The target was a Glyoxalase/Bleomycin resistance protein/Dioxygenase superfamily protein from Lactonifactor.

Target sequence: MTRELKGGHIGLMTNDMEGTLKWYTETLGFRKTGEFVAPDGAAICFIRNGEITYELIQPPVELPQEACSKVDHYCFESKDIEKDFEECKEKGCRFTTDGIMEAPFWEKGIRFFKIAGASGEELEFCQIL

Starting minibinder sequence: GRPPYNKEYEEAYLIARDAVMAVQAAVSRGDREELKRAVAELERLLGEERYDYFPSPRKYAEMIKEKYLN

Predicted structure:
Amino acid sequence: MTRELKGGHIGLMTNDMEGTLKWYTETLGFRKTGEFVAPDGAAICFIRNGEITYELIQPPVELPQEACSKVDHYCFESKDIEKDFEECKEKGCRFTTDGIMEAPFWEKGIRFFKIAGASGEELEFCQIL
Amino acid sequence: GRPPYNKEYEEAYLIARDAVMAVQAAVSRGDREELKRAVAELERLLGEERYDYFPSPRKYAEMIKEKYLN
């Protein structure tokens, strides 16, 4: 059994970052909390309202609309990424990343890994450094 | 508007993303030789004309070489 989980963010692909930001801000009261360009070129924008955080992702190329109309992934906040990784490994989880990965987001970077859920959904554990 | 969907561009992006992820994994593991190989493969892919559209993976590869392979 894993420890109590804490929500990190919901990943959502978009072909229209500006329109998506406007809609979530005006309709559901979200506010922008961070912006980055990912190593692969995707524009990243984090938005938050209360306890709910979305990671909005606009790749540098247009995607099929069906990739944008559903949750891309759900991320849990990790306080100890190595421990979470080993627990997932011990439980036989199917990893969709090659181990723990690093990206240069926020002030000191992040470390993360991803697994497939029971139905093939993409789940992530992410530790902000 | 946005340009219409193009399958070839999506495929190029996904291939580049996978190569970037291999670099990200190598950075996390701290394996210098794995990182050299992952960066070399990423740079080999980015030499193809279809990747001229998005320069961020090239900038990332340069940053990784500067920071870890200098």
């Amino acid at each position: 059994m894993t420890r109590e989980l804490k929500g990190g963010h919901i990943g959502l692909m978009t072909n229209d970052m500006e329109g998506t930001l406007k809609w979530y801000t005006e309709t559901l009261g979200f506010r922008k909390t961070g912006e980055f360009v990912a190593p692969d070129g995707a524009a990243i924008c984090f938005i938050r309202n209360g306890e709910i955080t979305y990671e909005l992702i606009q790749p540098p190329v247009e995607l099929p609309q069906e990739a944008c109309s559903k949750v891309d992934h759900y991320c849990f906040e990790s306080k100890d990424i190595e421990k979470d990784f080993e627990e997932c490994k011990e439980k036989g989880c199917r990893f969709t990343t090659d181990g723990i990965m690093e990206a240069p987001f926020w002030e000191k970077g992040i470390r993360f890994f991803k697994i497939a859920g029971a139905s093939g959904e993409e789940l992530e554990f992410c530790q902000i450094l | 508007g946005r340009p219409p969907y193009n399958k070839e561009y999506e495929e190029a992006y996904l291939i580049a993303r996978d190569a970037v992820m291999a670099v990200q994994a190598a950075v996390s593991r701290g394996d210098r030789e794995e990182l050299k190989r992952a960066v070399a493969e990423l740079e080999r892919l980015l030499g193809e004309e279809r990747y001229d559209y998005f320069p961020s993976p090239r900038k990332y590869a340069e940053m990784i070489k500067e920071k870890y392979l200098n």

All structures were computer models, and effects on binding were predicted from them rather than measured.

## Round 1

Arg17→Tyr + Arg29→Ile was strongly disfavored by the calculation relative to the starting design, which remained the template. Binder Arg17, in helix 1, had rested against target Asp40, while binder Arg29, in the following loop, had formed a salt bridge with target Asp98 and hydrogen-bonded to its backbone. The variant could not be placed reliably, plausibly because positive charge had been removed beside both aspartates.

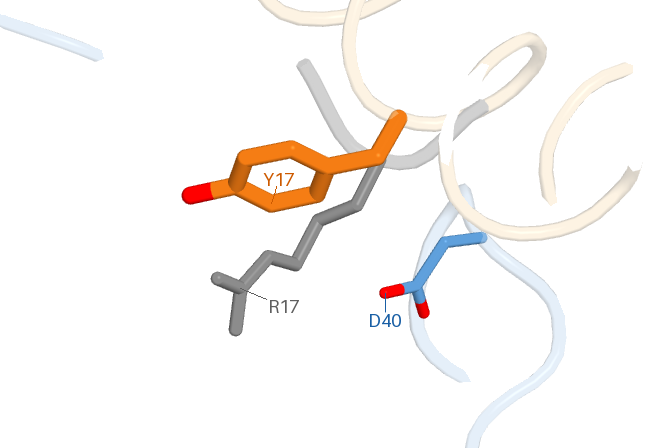
Arg17→Tyr beside target Asp40, with the old side chain in gray, the new one in orange and the target in blue. The close-ups each come from a single predicted structure, whose polar contacts are dashed; the discussion ignores those that don't recur across predictions.

## Round 2

With Met21→His + Phe54→His, the modelled interaction got stronger, and the variant became the template. Binder His21 lay against target Met101 as the methionine had, while loop residue His54 kept target Pro60 but released Val61. Binder Arg2 gained a salt bridge to target Glu62, binder Tyr5 lost its backbone hydrogen bond to that residue, and binder Gln24 reached target Pro39. Neither histidine could be credited alone.

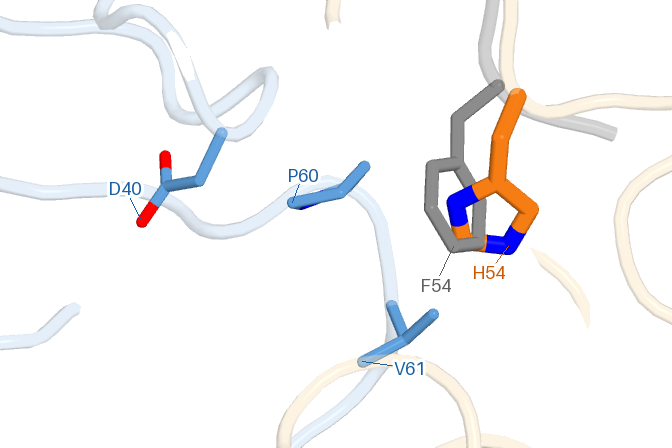
Phe54→His with target Asp40, Pro60 and Val61.

## Round 3

Arg2→Met + Gln24→Lys weakened the modelled interaction and was discarded. In the binder's N-terminal loop, methionine gave up arginine's hydrogen bonds to target Asn15, Pro59 and Val61 and its salt bridge to Glu62. In helix 1, Lys24 still met target Pro39 and Met101 but lacked glutamine's hydrogen bonds to the Glu102 backbone. Binder Val27 and Ser28 also lost packing, suggesting that this end of the helix had loosened.

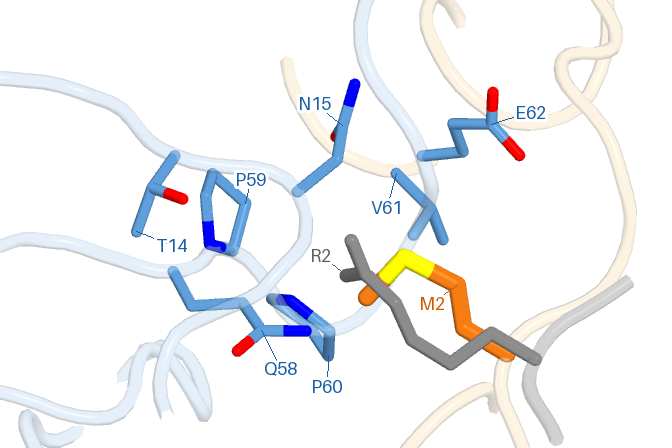
Arg2→Met near target Asn15 and the stretch from Gln58 to Glu62.

## Round 4

Pro3→Ala + Tyr9→Glu left the modelled interaction essentially unchanged, and the template was retained. Before and after, binder position 3 only grazed target Glu62, as position 9 did target Val61. Both apparently lay too far out on the rim for the lost rings or added charge to matter much.

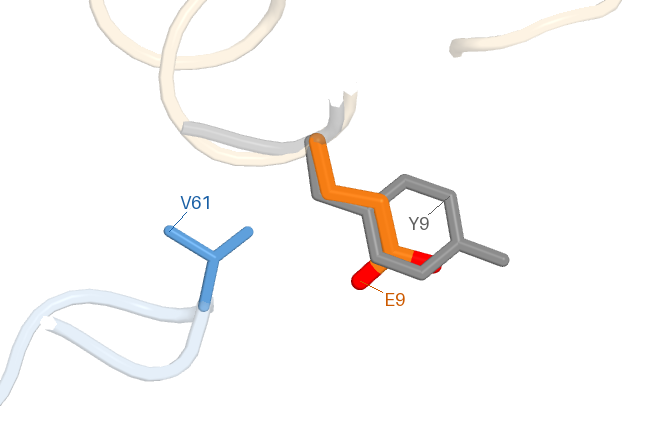
Tyr9→Glu beside target Val61.

## Round 5

Tyr9→His + Arg29→Lys was disfavored by the calculation and was not kept. Binder His9 settled more closely against target Val61, and binder Ala25 gained contact with target Asp98. The new lysine preserved the salt bridge to Asp98 but not the hydrogen bond to its backbone. Charge alone may therefore have been insufficient, since arginine's branched tip can engage a carboxylate and a backbone carbonyl together.

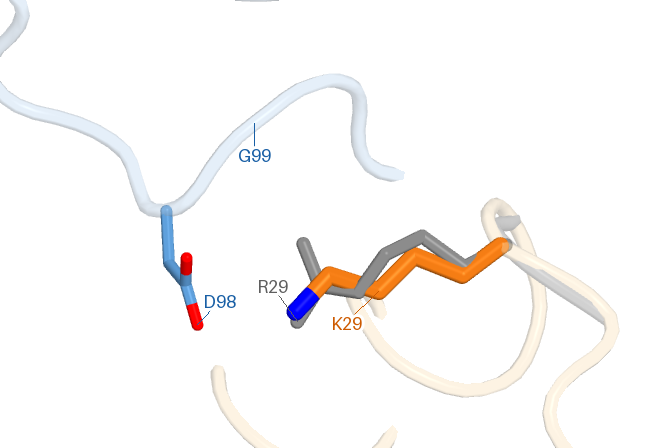
Arg29→Lys with target Asp98 and Gly99.

## Round 6

Arg2→Lys + Lys7→Glu + Ser56→Ala was favored by the calculation and became the template. Binder Lys2 only skimmed the target, abandoning arginine's polar network, which was evidently dispensable. Binder position 7 had no lasting contact in either form, and position 56, in helix 3, stayed marginal. Elsewhere, binder Tyr53 came to rest on target Asp40 and hydrogen-bonded to its backbone, a possible source of the gain that could not be traced to one change.

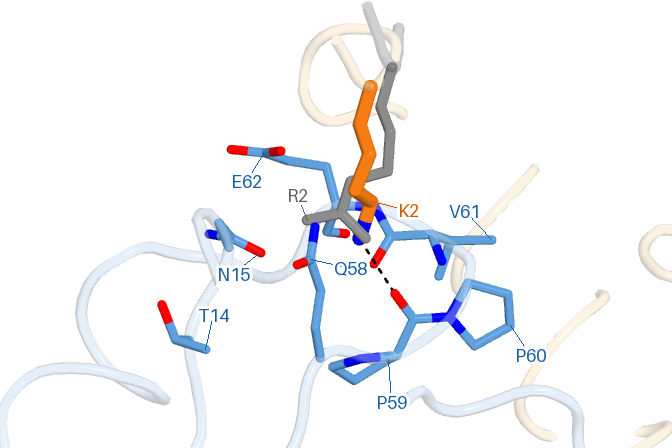
Arg2→Lys near target Asn15, Gln58 and Glu62.

## Round 7

After Tyr9→Asp + Glu10→Gly + Val27→Tyr, the modelled interaction got weaker, so the template stood. Binder positions 9 and 10 remained peripheral, and Tyr27 leaned on target Glu102 as valine had. However, binder Gln24 lost its contact with target Pro39 and its side-chain hydrogen bond to the Glu102 backbone, and binder Tyr53 no longer packed against target Asp40. The larger ring, or a flexible glycine within helix 1, may have shifted the fit.

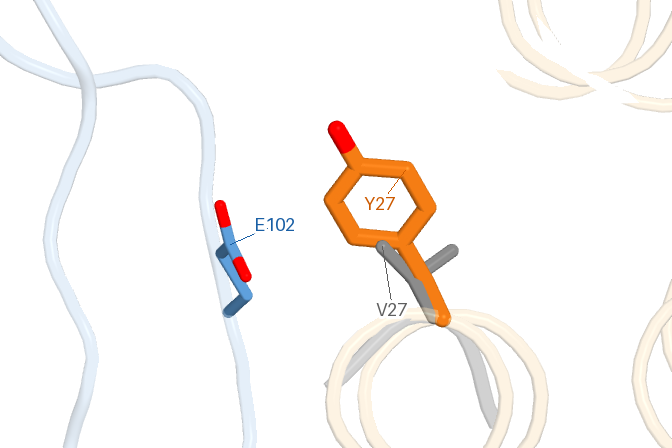
Val27→Tyr beside target Glu102.

## Round 8

Pro4→His + Ser28→Leu was heavily disfavored by the calculation and was dropped. Binder Pro4 had only brushed target Glu62, whereas Ser28, at the end of helix 1, had nestled against target Ile100 and Met101 and hydrogen-bonded to the Ile100 backbone and to Arg111. No dependable binding mode emerged. Leucine, bulky and lacking a hydroxyl, was the likelier cause.

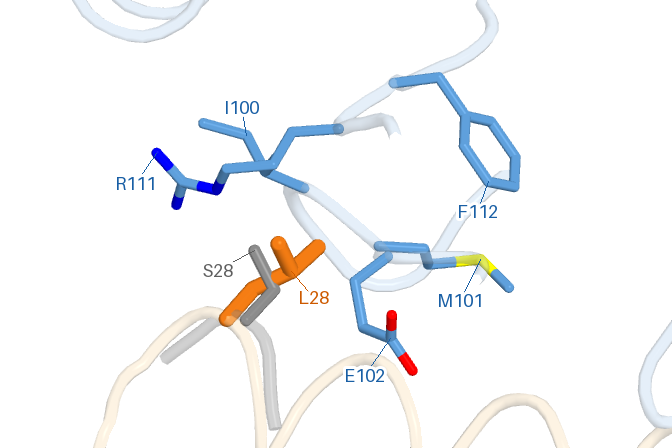
Ser28→Leu, overlaid on the template's pose, with target Ile100, Met101 and Arg111.

## Round 9

Glu10→Asp + Tyr53→Phe + Pro57→Ala made the modelled interaction much weaker and was rejected. Binder Glu10 had been peripheral, but loop residue Tyr53 and helix 3 residue Pro57 had both pressed against target Asp40. The variant's placement was uncertain. Removing the tyrosine hydroxyl, which had bonded to that aspartate's backbone, and the proline ring may have undermined the same patch.

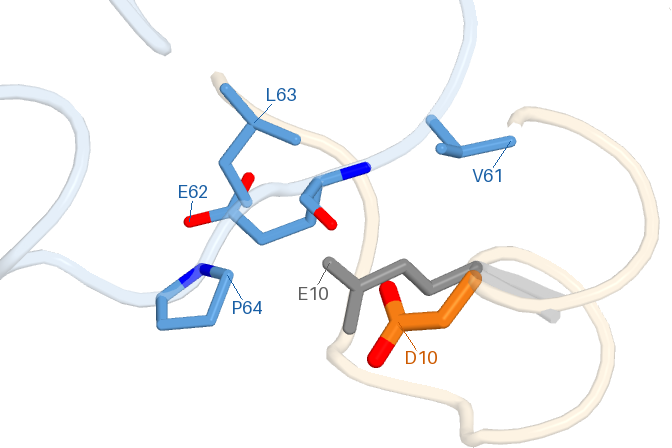
Glu10→Asp, overlaid on the template's pose, with target Val61 through Pro64.

## Round 10

For Lys2→Tyr + Val20→Phe + Arg29→Lys, the modelled interaction was far weaker, and the template was kept. Binder Val20, midway along helix 1, had fitted against target Pro39 and Asp40, where a phenyl ring may have been too large. Lysine at binder position 29 had already failed to bond to the target backbone in round 5. Without a trustworthy model of the complex, both explanations remained tentative.

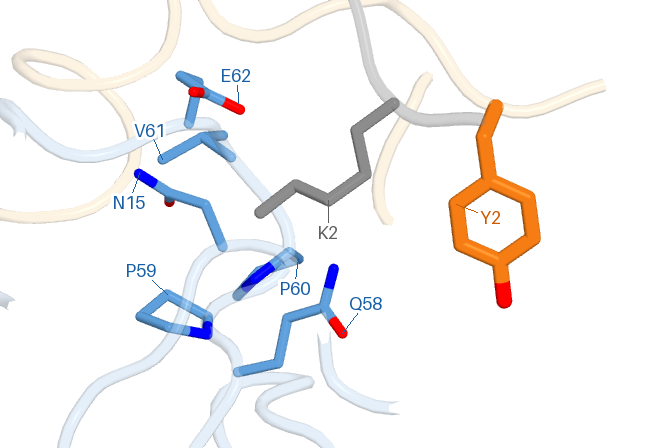
Lys2→Tyr, superposed on the template's pose, near target Asn15, Gln58 and Glu62.

## Round 11

Tyr53→Val + Ile64→Arg was strongly disfavored by the calculation and was set aside. Binder Tyr53 had spanned target Asp40 and Pro60, while Ile64, in helix 3, had scarcely reached target Glu102. The variant found no well-defined position. Valine has neither tyrosine's reach nor its hydroxyl, which could explain the loss, although the arginine may have contributed.

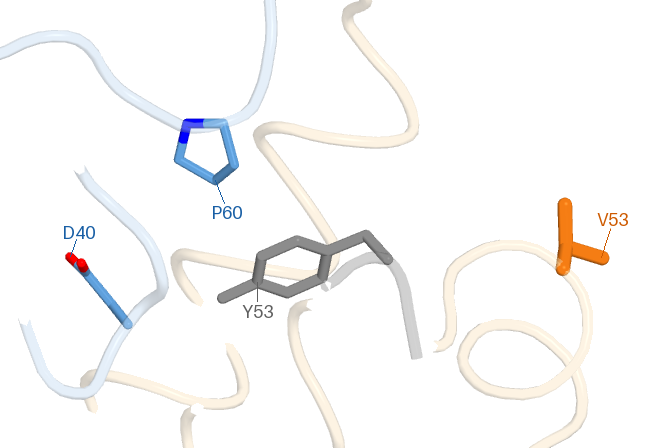
Tyr53→Val, superposed on the template's pose, with target Asp40 and Pro60.

## Round 12

With Arg29→Asn + Pro57→Ile, the modelled interaction got weaker, and neither change was adopted. Short, neutral Asn29 lost the binder's salt bridge and hydrogen bond to target Asp98 and merely grazed target Ile100. Binder Ile57 still contacted target Asp40, while binder Tyr13 moved its hydrogen bond to that residue's backbone and lost packing against it and target Pro59. Losing the link to Asp98 seemed the simplest explanation.

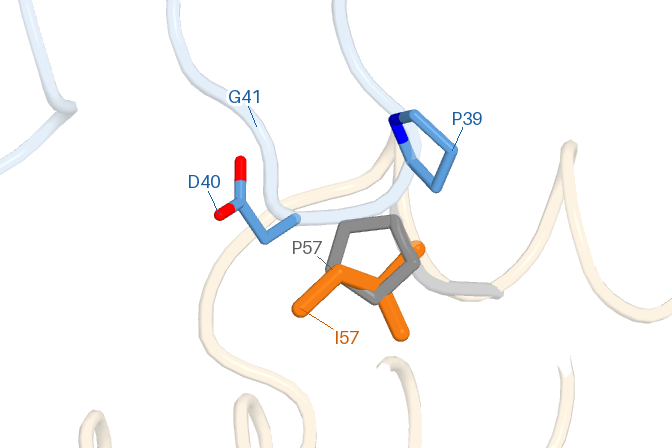
Pro57→Ile with target Pro39, Asp40 and Gly41.

## Round 13

Pro3→Ala + Glu10→Asp strengthened the modelled interaction, and the variant became the template. Binder Ala3 had no persistent contact, and Asp10 only skimmed target Val61, where glutamate had also approached Leu63 and Pro64. Binder Tyr13 lost its hydrogen bond to target Asp40 and its packing against Asp40 and Pro59. The contacts did not explain the gain, but the result suggested that the aspartate had not driven the loss in round 9.

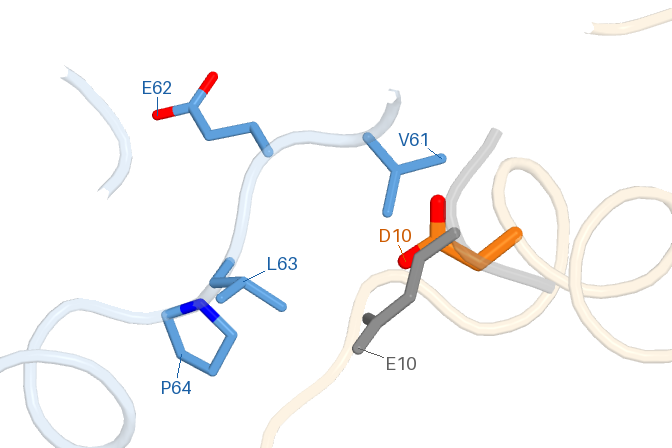
Glu10→Asp with target Val61, Glu62, Leu63 and Pro64.

## Round 14

Val20→Phe + Tyr53→Arg was sharply disfavored by the calculation, leaving the template in place. Both original binder residues had touched target Asp40, the valine beside target Pro39 and the tyrosine beside target Pro60. Although arginine offered a complementary charge, no convincing complex resulted, suggesting that shape mattered around this target loop.

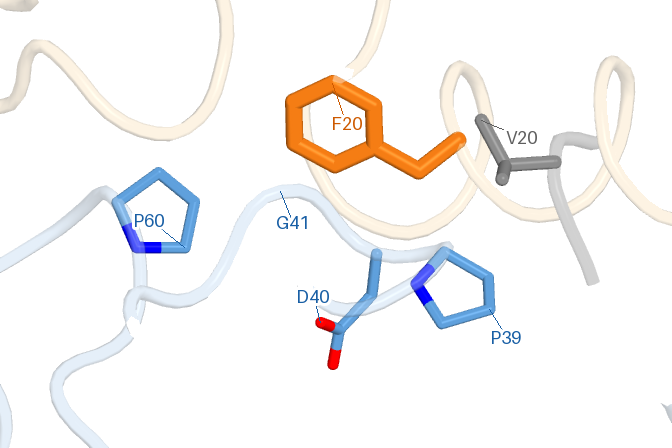
Val20→Phe with target Pro39, Asp40, Gly41 and Pro60.

## Round 15

Asp10→Thr + Arg17→Asn + Gln24→Trp greatly weakened the modelled interaction and was discarded. Binder position 10 had been marginal, but asparagine removed the long, positive side chain beside target Asp40. Tryptophan replaced the slim amide that had bonded to the backbone of target Glu102 and may have crowded target Pro39 and Met101. The variant's orientation was too uncertain to distinguish these causes.

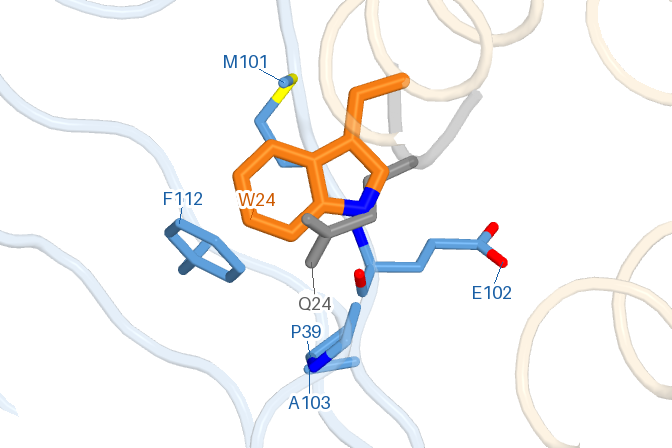
Gln24→Trp with target Pro39, Met101 and Glu102.

## Round 16

Following Tyr13→His + Pro57→Leu, the modelled interaction got much weaker, and the template stood. Binder Tyr13, in helix 1, had covered target Pro60 and Val61, and binder Pro57 had adjoined target Asp40. No reliable arrangement was found. The smaller, more polar histidine may have suited the nonpolar pair poorly, or leucine may have disturbed the start of helix 3.

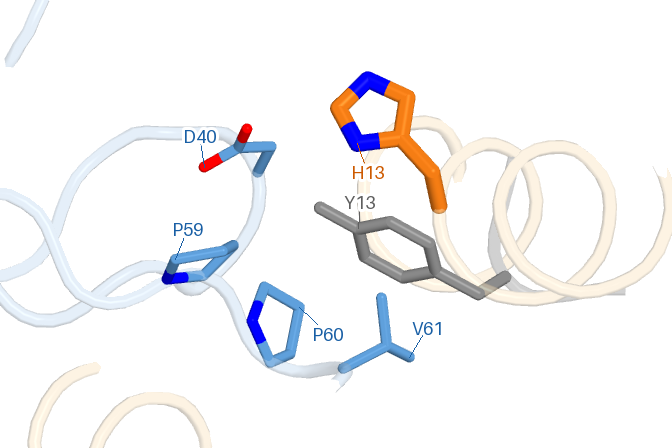
Tyr13→His with target Asp40, Pro59, Pro60 and Val61.

## Round 17

Tyr13→Phe + Val27→Ala + Ile64→Val was strongly disfavored by the calculation and was not carried forward. Each change trimmed a binder side chain, the first beside target Pro60 and Val61 and the others at or near target Glu102. The variant could not be positioned with confidence. Small packing losses may have accumulated, but the template's Tyr13 had no hydrogen bond to the target, and the contacts did not readily explain so large an effect.

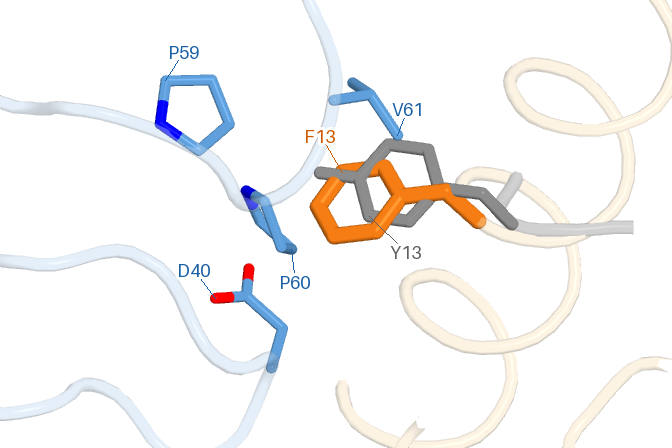
Tyr13→Phe, overlaid on the template's pose, with target Asp40 and Pro59 through Val61.

## Round 18

Pro4→Lys + Arg29→Glu + His54→Phe gave a far weaker modelled interaction and was rejected. Binder Pro4 had made no stable contact, and binder His54 had by then come to lie against target Gly41. The new contacts could not be established. Because the starting design had accommodated Phe54, repulsion between binder Glu29 and target Asp98 was the more plausible cause.

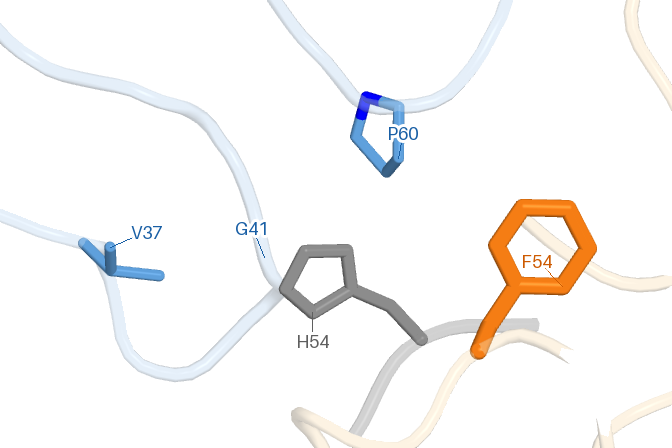
His54→Phe, superposed on the template's pose, with target Val37, Gly41 and Pro60.

## Round 19

Ala25→Asp + Ser28→Asn was heavily disfavored by the calculation, and the template was retained. In helix 1, binder Ala25 had lightly touched target Asp98, Ile100 and Met101, so aspartate brought a like charge toward Asp98. Asparagine, though polar, may have been too large to reproduce serine's hydrogen bonds to target Ile100 and Arg111. No credible bound geometry was available to check either idea.

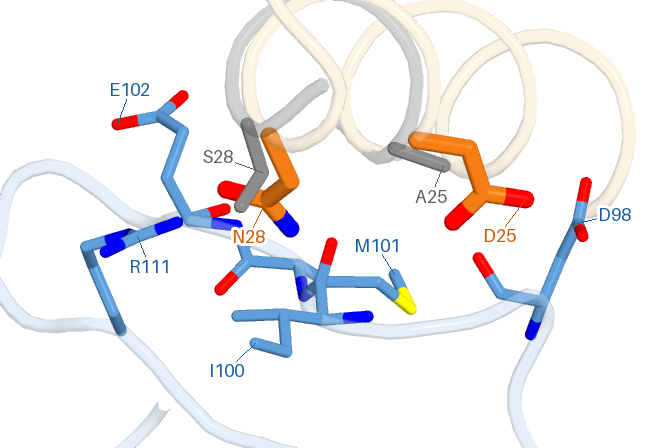
Ala25→Asp + Ser28→Asn, overlaid on the template's pose, with target Asp98, Ile100, Met101 and Arg111.

## Final design and target preferences

The best design was that of round 13, whose modelled interaction was far stronger than the starting design's and whose interface was confidently predicted. It carried Arg2→Lys + Pro3→Ala + Lys7→Glu + Glu10→Asp + Met21→His + Phe54→His + Ser56→Ala.

Final sequence: GKAPYNEEYDEAYLIARDAVHAVQAAVSRGDREELKRAVAELERLLGEERYDYHPAPRKYAEMIKEKYLN

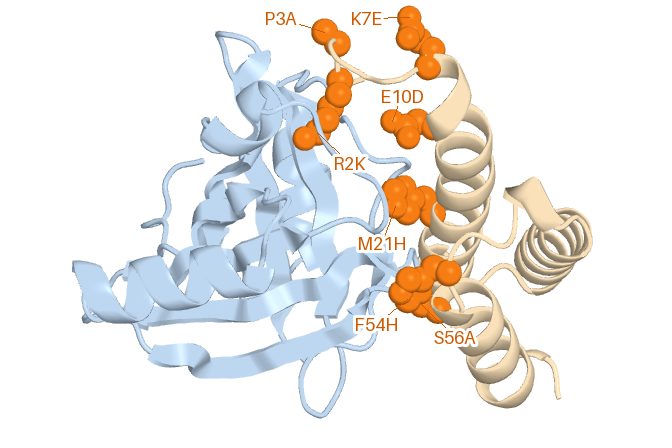
The final complex, with the target in pale blue, the binder in pale orange and side chains that differ from the start as orange spheres.

The predictions favored preserving the central contacts while adjusting mostly the rim, although changes always came in groups, so preferences at single positions remained inferences. Along target Asp98 to Glu102, they favored binder side chains that hydrogen-bonded to the backbone: an amide at Gln24, a small hydroxyl at Ser28 and a guanidinium at Arg29, which also paired with the charge of Asp98. Binder Val27 added compact packing.

Around target Pro39 and Asp40, the favored binder offered a long, positive Arg17, compact Val20 and Pro57, and hydrogen-bonding rings at His21 and Tyr53, with His54 beside target Gly41. Aromatic binder Tyr13 covered target Pro60 and Val61. Binder Tyr60 and Met63, never varied, lay against target Pro104, the tyrosine also bonding to target Glu102.

The predictions argued against extra bulk at binder positions 20, 24 and 28, acidic residues facing target Asp98, and replacement of binder Tyr13, Arg17, Arg29, Tyr53 or Pro57.